# Substitutions in a nanobody against spore protease YyaC

The target, spore protease YyaC from Eubacteriales (possibly a single domain): MESTTIYRENAAEQISEQLKPLLSRDIVLLCIGTENVTGDSLGPRVGTLIQNKMKRPLLVYGYEGCNVNAQNLVLAYDMVRVMHPEKQIVVIDAAVGDNEEVGCVQIHKGGIMPGAATNKNLPQVGDVSILGVVSKRGCQDFYSSHSDRVMLVEKMAETIAESIIMSA

The starting binder, a 119-residue nanobody: EVQLVESGGGLVQPGGSLRLSCAASGRTSGITTMGWFRQAPGQEREFVALIQIDTGGTDYSDSAKGRFTISRDNAKNTVYLQMNSLKPEDTGVYFCAAFVLGDDASRYWGQGTQVTVSS

Structure prediction before any mutation:
């Protein structure tokens, strides 16, 4: 696992260098989150930015106006797998971490266990994961719309979207 | 609830072409993706092609690549499948599917339209 702070010069380039060896030529994006919850809005924001910035269509599930969230995730993931059986699923999701990890983007080979999921035993989601650490673990900040949190999520989403565009 | 109506199926000789249409009606505002699956007798439905309504992104099965083209007319809530260079193995019932994301995730199917490729 590599972790990159979005405040580093060339953060998007560093993240892209971590992504490229993990990505196949045929990907679909699964951007997990709920746009109306600031700490959980990272995925939908990335999805929207990708839609707006890519000249060629990329397959994207999860964006503003059309979220993939805890309520619909299991069915949505299953449907994406059935509809795109030969494509690599790249997951974008918000995460919590230690205070030093806030503002970092983490790249994992392999999927995620859904972060806001209930106590159900859900399978791993996705083949490659991009996690943005948006708040400290065990903190109510995740649900707040504090202006610093909003700015963090926006900068992180821009950085992640740029890195995906460089890598695709 | 979403309803899907397919049309354009029929009998065609090998090498021929058909154009399938699928019109969506009802509560269509949440449809993210529409596409086509097909089913031969005694087999499972298999993916053929899909298109994302908002982005225009497409995907094709290996058997469809290069021969089939999916397109959309969002004003009519309609997708089309242009099928060229048809082969006998393309024979089956072609089902339109729509994927809806909202408070829940749902997949809807049409009734199907028969495509038969035979001399």
């Amino acid at each position: 696992m590599e972790s990159t702070t979005i405040y580093r010069e060339n953060a998007a380039e560093q993240i892209s260098e971590q992504l490229k060896p993990l990505l196949s030529r045929d990907i679909v994006l699964l951007c997990i989150g709920t746009e109306n919850v600031t700490g959980d809005s990272l995925g939908p924001r990335v999805g929207t930015l990708i839609q707006n910035k890519m000249k060629r269509p990329l397959l994207v599930y999860g964006y503003e106006g059309c979220n993939v969230n805890a309520q619909n995730l299991v069915l949505a993931y299953d449907m994406v797998r059935v509809m795109h059986p030969e494509k690599q699923i790249v997951v974008i999701d918000a995460a919590v971490g230690d205070n030093e990890e806030v503002g970092c983007v983490q790249i994992h080979k392999g999927g995620i266990m859904p972060g806001a999921a209930t106590n159900k035993n859900l399978p791993q989601v996705g083949d490659v994961s991009i996690l943005g650490v948006v708040s400290k673990r065990g903190c109510q900040d995740f649900y707040s719309s504090h202006s610093d949190r909003v700015m963090l999520v926006e900068k992180m989403a821009e950085t992640i979207a740029e890195s995906i565009i460089m890598s695709a | 609830e979403v309803q899907l109506v397919e049309s354009g199926g029929g009998l065609v000789q090998p090498g021929g072409s058909l154009r399938l249409s699928c019109a969506a009606s009802g509560r269509t505002s949440g449809i993210t993706t529409m596409g086509w699956f097909r089913q031969a007798p005694g087999q499972e439905r298999e993916f053929v092609a899909l298109i994302q309504i908002d982005t225009g992104g497409t995907d094709y099965s290996d058997s469809a690549k290069g021969r089939f083209t999916i397109s959309r007319d969002n004003a009519k809530n309609t997708v089309y499948l242009q099928m060229n260079s048809l082969k006998p193995e393309d024979t089956g019932v072609y089902f339109c599917a729509a994927f809806v994301l909202g408070d829940d995730a749902s997949r809807y199917w049409g009734q199907g339209t028969q495509v038969t490729v035979s001399s």

The site centred on a largely hydrophobic target helix bearing L75, A76, M79, V82 and M83. Beside it lay target Q51 and loops carrying L59, V60, Y61, Y63, C66, V68, N72 and H84 through K87.

Numbering is sequential along each chain and follows no antibody scheme. All structures and binding changes were computed, not observed. Each variant was built on, and compared with, the best design so far, called the incumbent.

## A105→V

In the binder's CDR3, A105 rested against target L75 and A76. Placed in the starting design, A105→V was predicted to favor binding, and this variant became the incumbent.

Valine contacted target L75 and M79, while binder L101 shifted from target C66 to Y61. The branched side chain probably covered the hydrophobic helix better than alanine's methyl group.

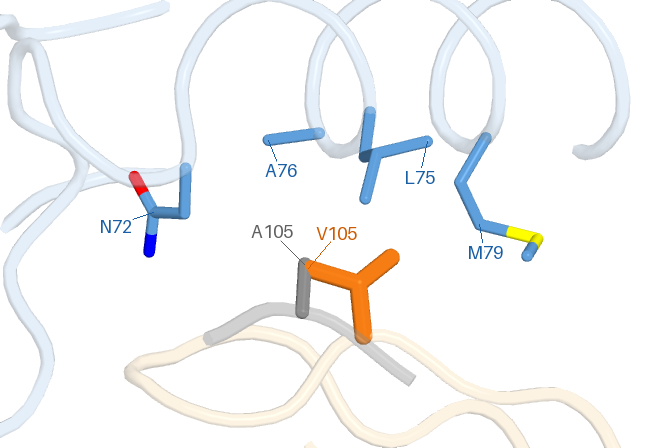
A105→V, with the old side chain gray, the new one orange, and target N72, L75, A76 and M79 blue. In every panel, a dashed line is a polar contact in that particular model; a bond that most other predictions lack is treated as absent in the text.

## R107→Y

Binder R107, also in CDR3, lay against target M79. Carrying R107→Y, the nanobody was expected to be a weaker binder than the incumbent.

Tyrosine still met target M79, and binder L101 gained target C66 and V68, but binder V105 lost its contact with M79. The rigid ring may have shared that methionine less readily than a flexible arginine.

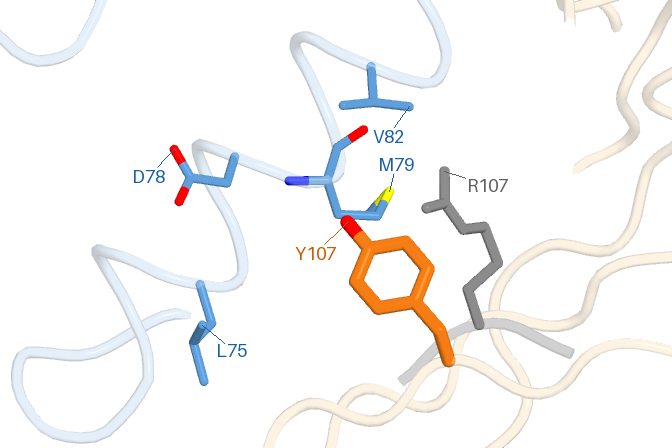
R107→Y beside target L75, D78, M79 and V82.

## D54→I

In CDR2, D54 touched and hydrogen-bonded to target Y63. Compared with the incumbent, D54→I produced looser predicted binding.

Isoleucine leaned on target Q51 instead, and neighbouring contacts rearranged, with binder Q52 losing target Y61. A hydrocarbon side chain cannot form hydrogen bonds, so it probably suited this polar spot poorly.

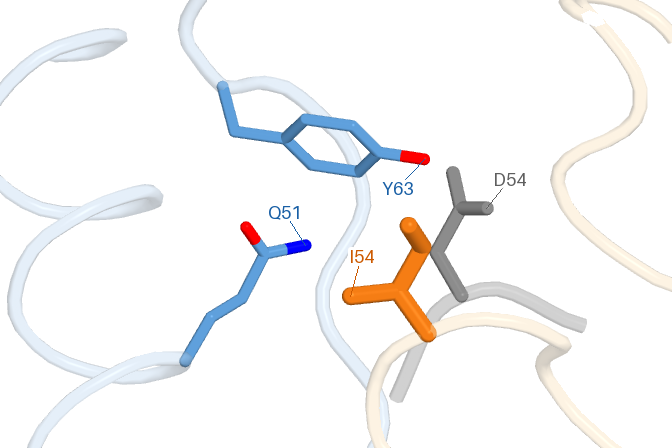
D54→I beside target Q51 and Y63.

## S106→P

S106 in CDR3 only grazed target M79. With the incumbent as the baseline, S106→P sharply lowered computed affinity.

The variant could not be placed reliably on the target, so its contacts were unknown. Proline restricts the backbone and lacks an amide hydrogen, and it may have distorted the loop next to binder V105.

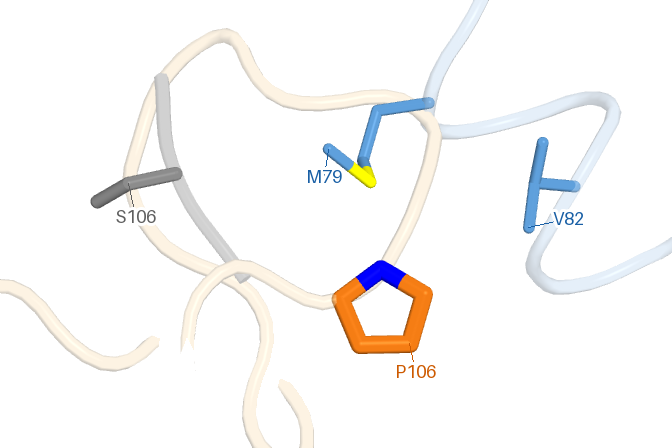
S106→P laid onto the earlier design's pose, with target M79 and V82.

## F99→L + S106→R

Within CDR3, F99 pressed against target M79 and M83, while S106 brushed that same M79. The prediction for F99→L + S106→R: a worse binder than the incumbent.

Leucine contacted target Y61 and M79 but not M83, and arginine found no stable partner. Binder T33 also lost target M83. Poorer coverage of this methionine was a plausible cause, although neither substitution was tested alone.

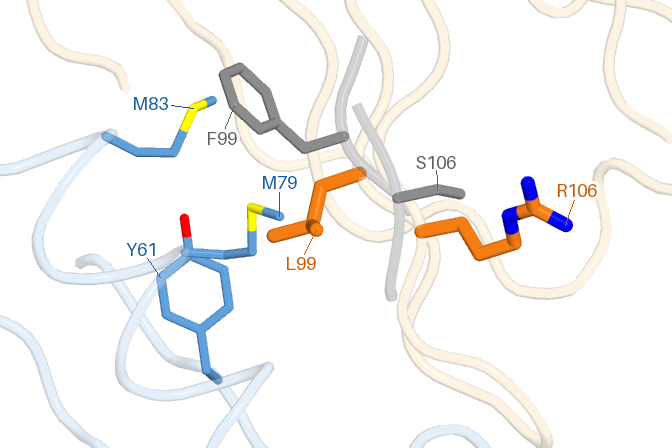
F99→L + S106→R with target Y61, M79 and M83.

## F99→I

Binder F99, whose ring spanned target M79 and M83, was next changed alone. In the model, the binder bearing F99→I engaged the target less tightly than the incumbent did.

Isoleucine kept both methionines as partners, but binder L101 lost target Y61 and A76. Aromatic rings pair well with methionine, and phenylalanine may also have supported the surrounding loop better than a smaller aliphatic group.

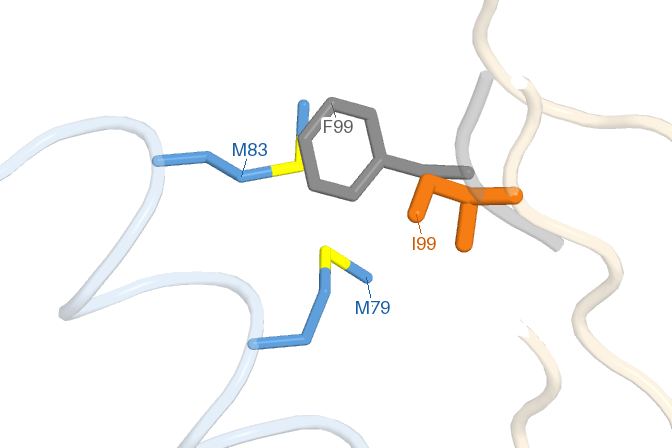
F99→I beside target M79 and M83.

## T33→A + D54→N

T33 in CDR1 hydrogen-bonded to target Y61 and touched target M83, while D54 in CDR2 bonded to target Y63. It seemed from the prediction that T33→A + D54→N was favorable to binding, and both joined A105→V in the new incumbent.

Alanine only skimmed threonine's former partners, while asparagine kept the bond to target Y63. Binder T32, F37 and F47 gained target Y61, V82 and P85, respectively. A smaller side chain or the loss of a charge may have allowed a closer fit, but the credit could not be divided.

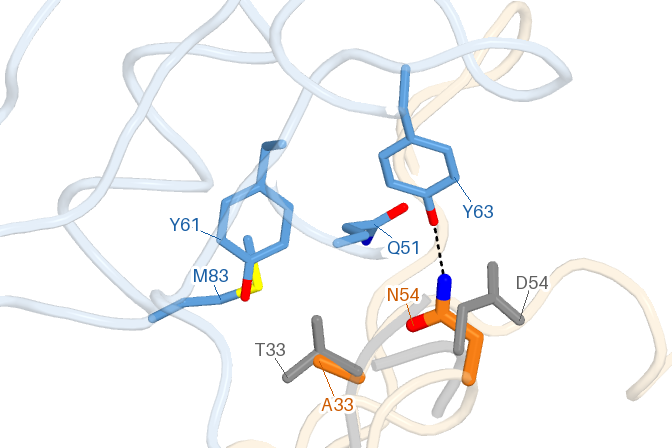
T33→A + D54→N with target Q51, Y61, Y63 and M83.

## L101→M

L101 in CDR3 now sat against target Y61, A76 and M79. Carrying L101→M, the nanobody was predicted to bind much like the incumbent, so leucine stayed.

Methionine kept those partners and added target V68. The two similarly sized hydrophobic side chains apparently did the same job.

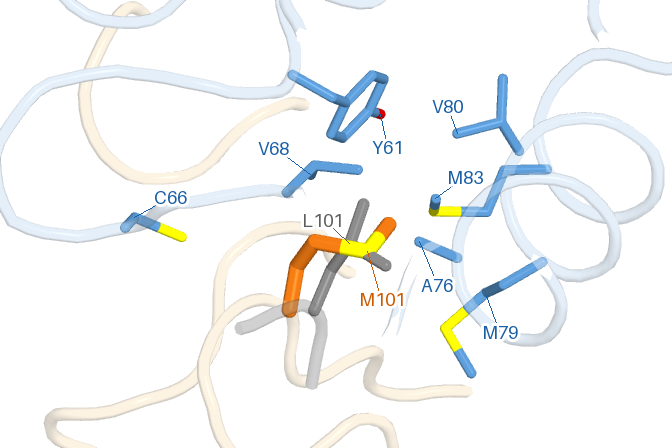
L101→M among target Y61, C66, V68, A76, M79, V80 and M83.

## V105→A

Binder V105 by now contacted target N72, L75, A76 and M79. Compared with the incumbent, the reversion V105→A produced far looser modelled binding.

Alanine reached only target L75 and A76. Despite some gains elsewhere, the binder's framework lost contacts with target V82, P85 and E86. Valine probably helped to seat the whole nanobody as well as covering its own patch.

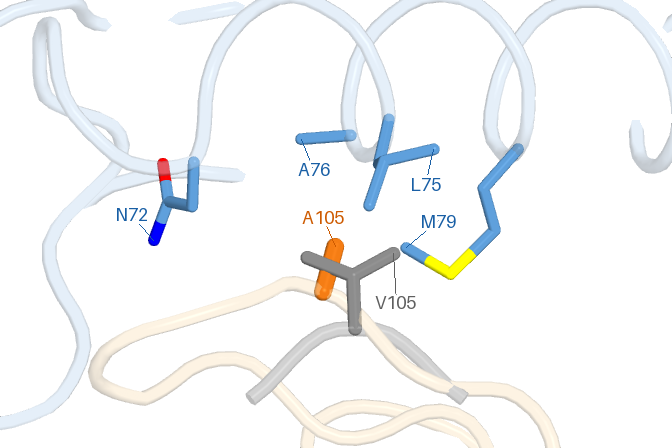
V105→A beside target N72, L75, A76 and M79.

## L50→T

L50 in CDR2 lay against target M83 and H84. With the incumbent as the baseline, L50→T raised predicted affinity, and it was carried forward.

Threonine kept both contacts and added a hydrogen bond to the backbone of target M83. Binder A33 and F99 settled onto target Y61, although binder L101 left target A76 and M79. The gain plausibly came from a compact side chain whose hydroxyl could satisfy a backbone group that leucine could not.

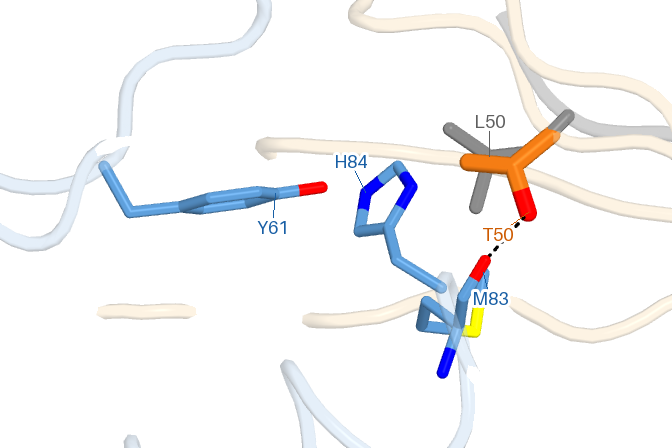
L50→T beside target Y61, M83 and H84.

## T32→P

T32 in CDR1 leaned on target Y61. The computed result of T32→P: essentially no change in binding, and the incumbent remained.

Proline touched target Y61 and C66, while binder N54 lost its hydrogen bond to target Y63. The gain and loss may have cancelled, or both may have been minor.

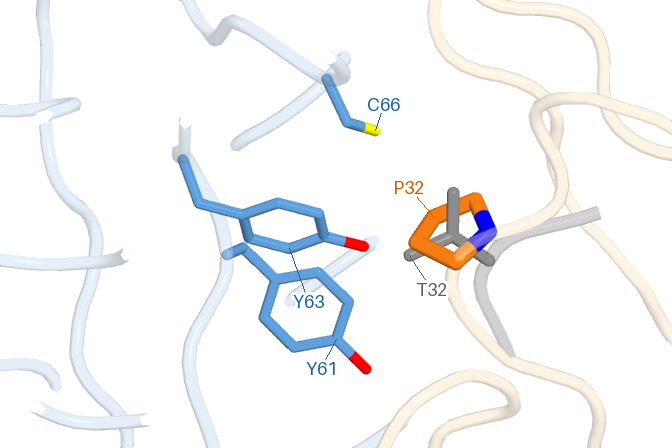
T32→P beside target Y61, Y63 and C66.

## T32→P + Q52→L

Binder T32 touched target Y61, while Q52 in CDR2 contacted target L59 and Y61 and hydrogen-bonded to the target backbone at V60. The binder bearing T32→P + Q52→L was predicted to engage the target about as tightly as the incumbent did, and neither substitution was kept.

Proline stayed on target Y61, and leucine lay along target L59, V60 and Y61. Since proline alone had been neutral, leucine's hydrophobic contact probably made up for the missing hydrogen bond.

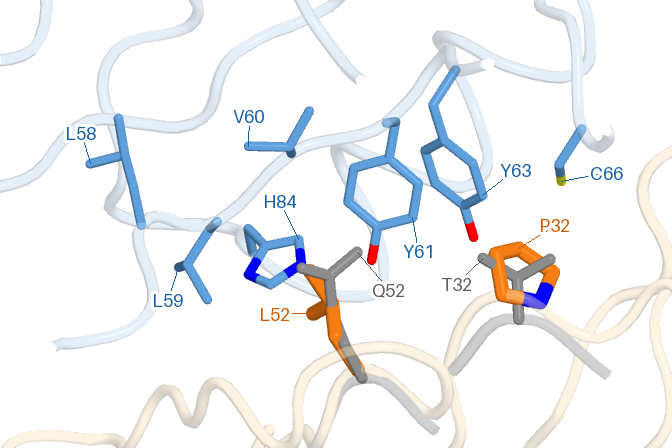
T32→P + Q52→L with target L58 through Y61, Y63, C66 and H84.

## D103→F

D103 in CDR3 made only glancing contact with target N72. Placed in the incumbent, D103→F seemed inconsequential for modelled binding and was not retained.

Phenylalanine formed no lasting contact with the target. With no surface to bury itself against, the ring presumably had little to contribute.

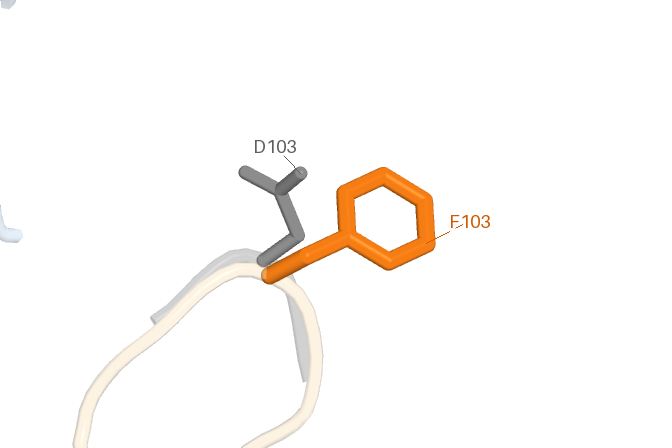
D103→F, with no target residue close enough to be drawn.

## L101→Y

Binder L101 now rested on target C66 and V68. Carrying L101→Y, the nanobody was expected to bind more weakly than the incumbent.

Tyrosine kept both partners and hydrogen-bonded to the backbone of target G62, but the backbone of binder G102 lost its bond to target N72. Where methionine had been tolerated, the bulkier, stiffer ring may have displaced the loop.

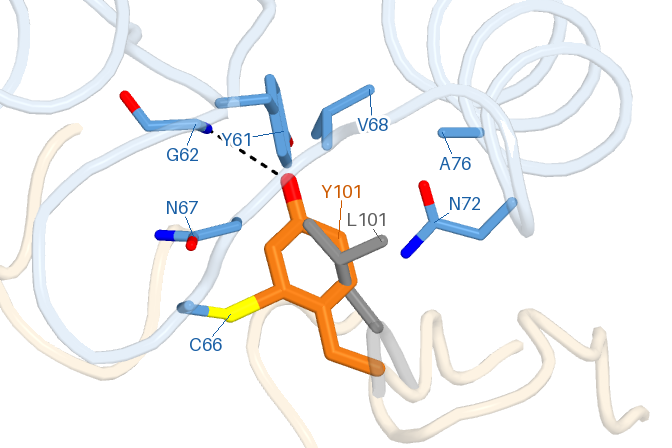
L101→Y among target Y61, G62, C66, N67, V68, N72 and A76.

## T32→Y

Binder T32 still lay against target Y61. Compared with the incumbent, T32→Y produced looser binding in the model.

Tyrosine touched target Y61, Y63 and C66 and hydrogen-bonded to the backbone of target V60. These richer contacts did not explain the loss, although the position may simply have suited small residues such as threonine and proline.

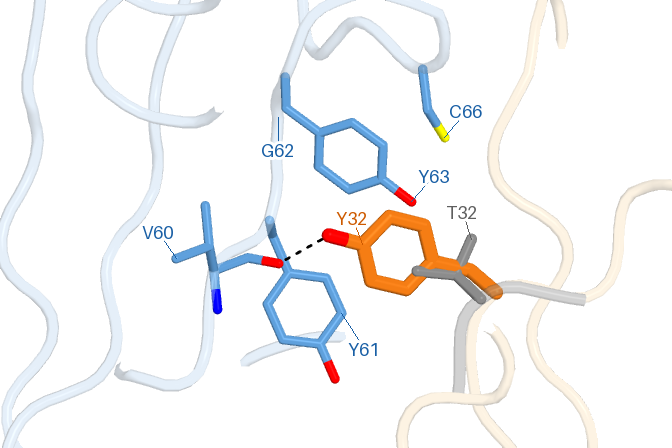
T32→Y beside target V60, Y61, G62, Y63 and C66.

## A97→P

A97, at the base of CDR3, scarcely reached target M83. A97→P kept computed affinity near the incumbent's baseline, and alanine stayed.

Proline made fuller contact with the methionine, perhaps too small a gain to matter. Its ring was apparently easier to accommodate here than at binder position 106.

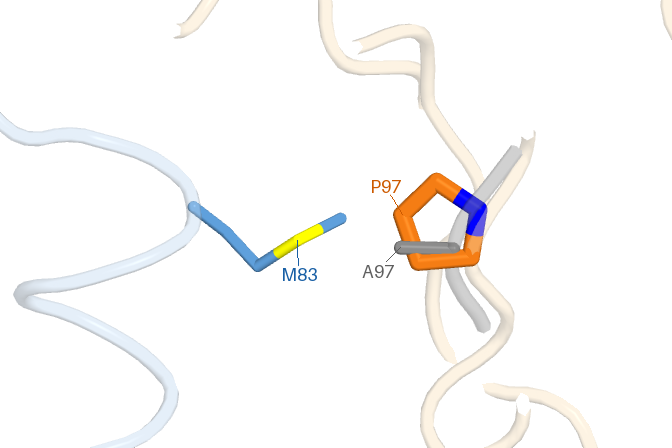
A97→P beside target M83.

## N54→R

N54 in CDR2 hydrogen-bonded to target Q51 and Y63. The prediction for N54→R: no appreciable change in binding, so the incumbent stood.

Arginine bonded to target Q51 and lay against target Y63, while binder G102 lost its backbone bond to target N72. Together with the isoleucine result, this suggested that the ability to hydrogen-bond mattered more here than size.

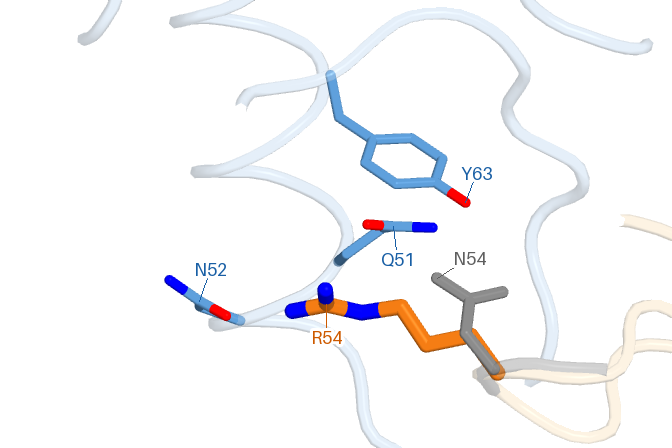
N54→R beside target Q51, N52 and Y63.

## The final design and what the target wanted

The best design carried T33→A + L50→T + D54→N + A105→V. It was predicted to bind far better than the starting nanobody, and its interface was modelled with confidence.

Its sequence: EVQLVESGGGLVQPGGSLRLSCAASGRTSGITAMGWFRQAPGQEREFVATIQINTGGTDYSDSAKGRFTISRDNAKNTVYLQMNSLKPEDTGVYFCAAFVLGDDVSRYWGQGTQVTVSS

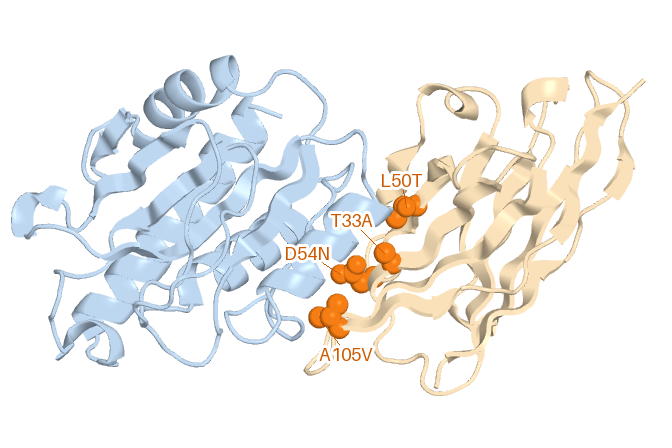
The final complex, with the target pale blue, the binder pale orange and side chains that differ from the start as orange spheres.

Against the target helix, the predictions favored broad nonpolar contact from the binder: valine over alanine at 105, phenylalanine at 99 and the long arginine side chain at 107. Framework F37 and F47 extended this coverage around target M83.

Toward the target's loops, they favored threonine at binder position 50 and a hydrogen-bonding side chain at 54, where asparagine helped or was tolerated alongside alanine at 33. Binder position 101 suited leucine or methionine, 32 a small residue, and 52 glutamine or, with proline at 32, leucine. Binder D59, never varied, supplied a hydrogen bond to target H84 and a salt bridge to target K87.

The predictions disfavored proline at binder position 106, isoleucine at 54 or 99, and tyrosine at 32, 101 or 107. Added contacts alone were a poor guide to predicted binding, so each had to be weighed against changes across the rest of the interface.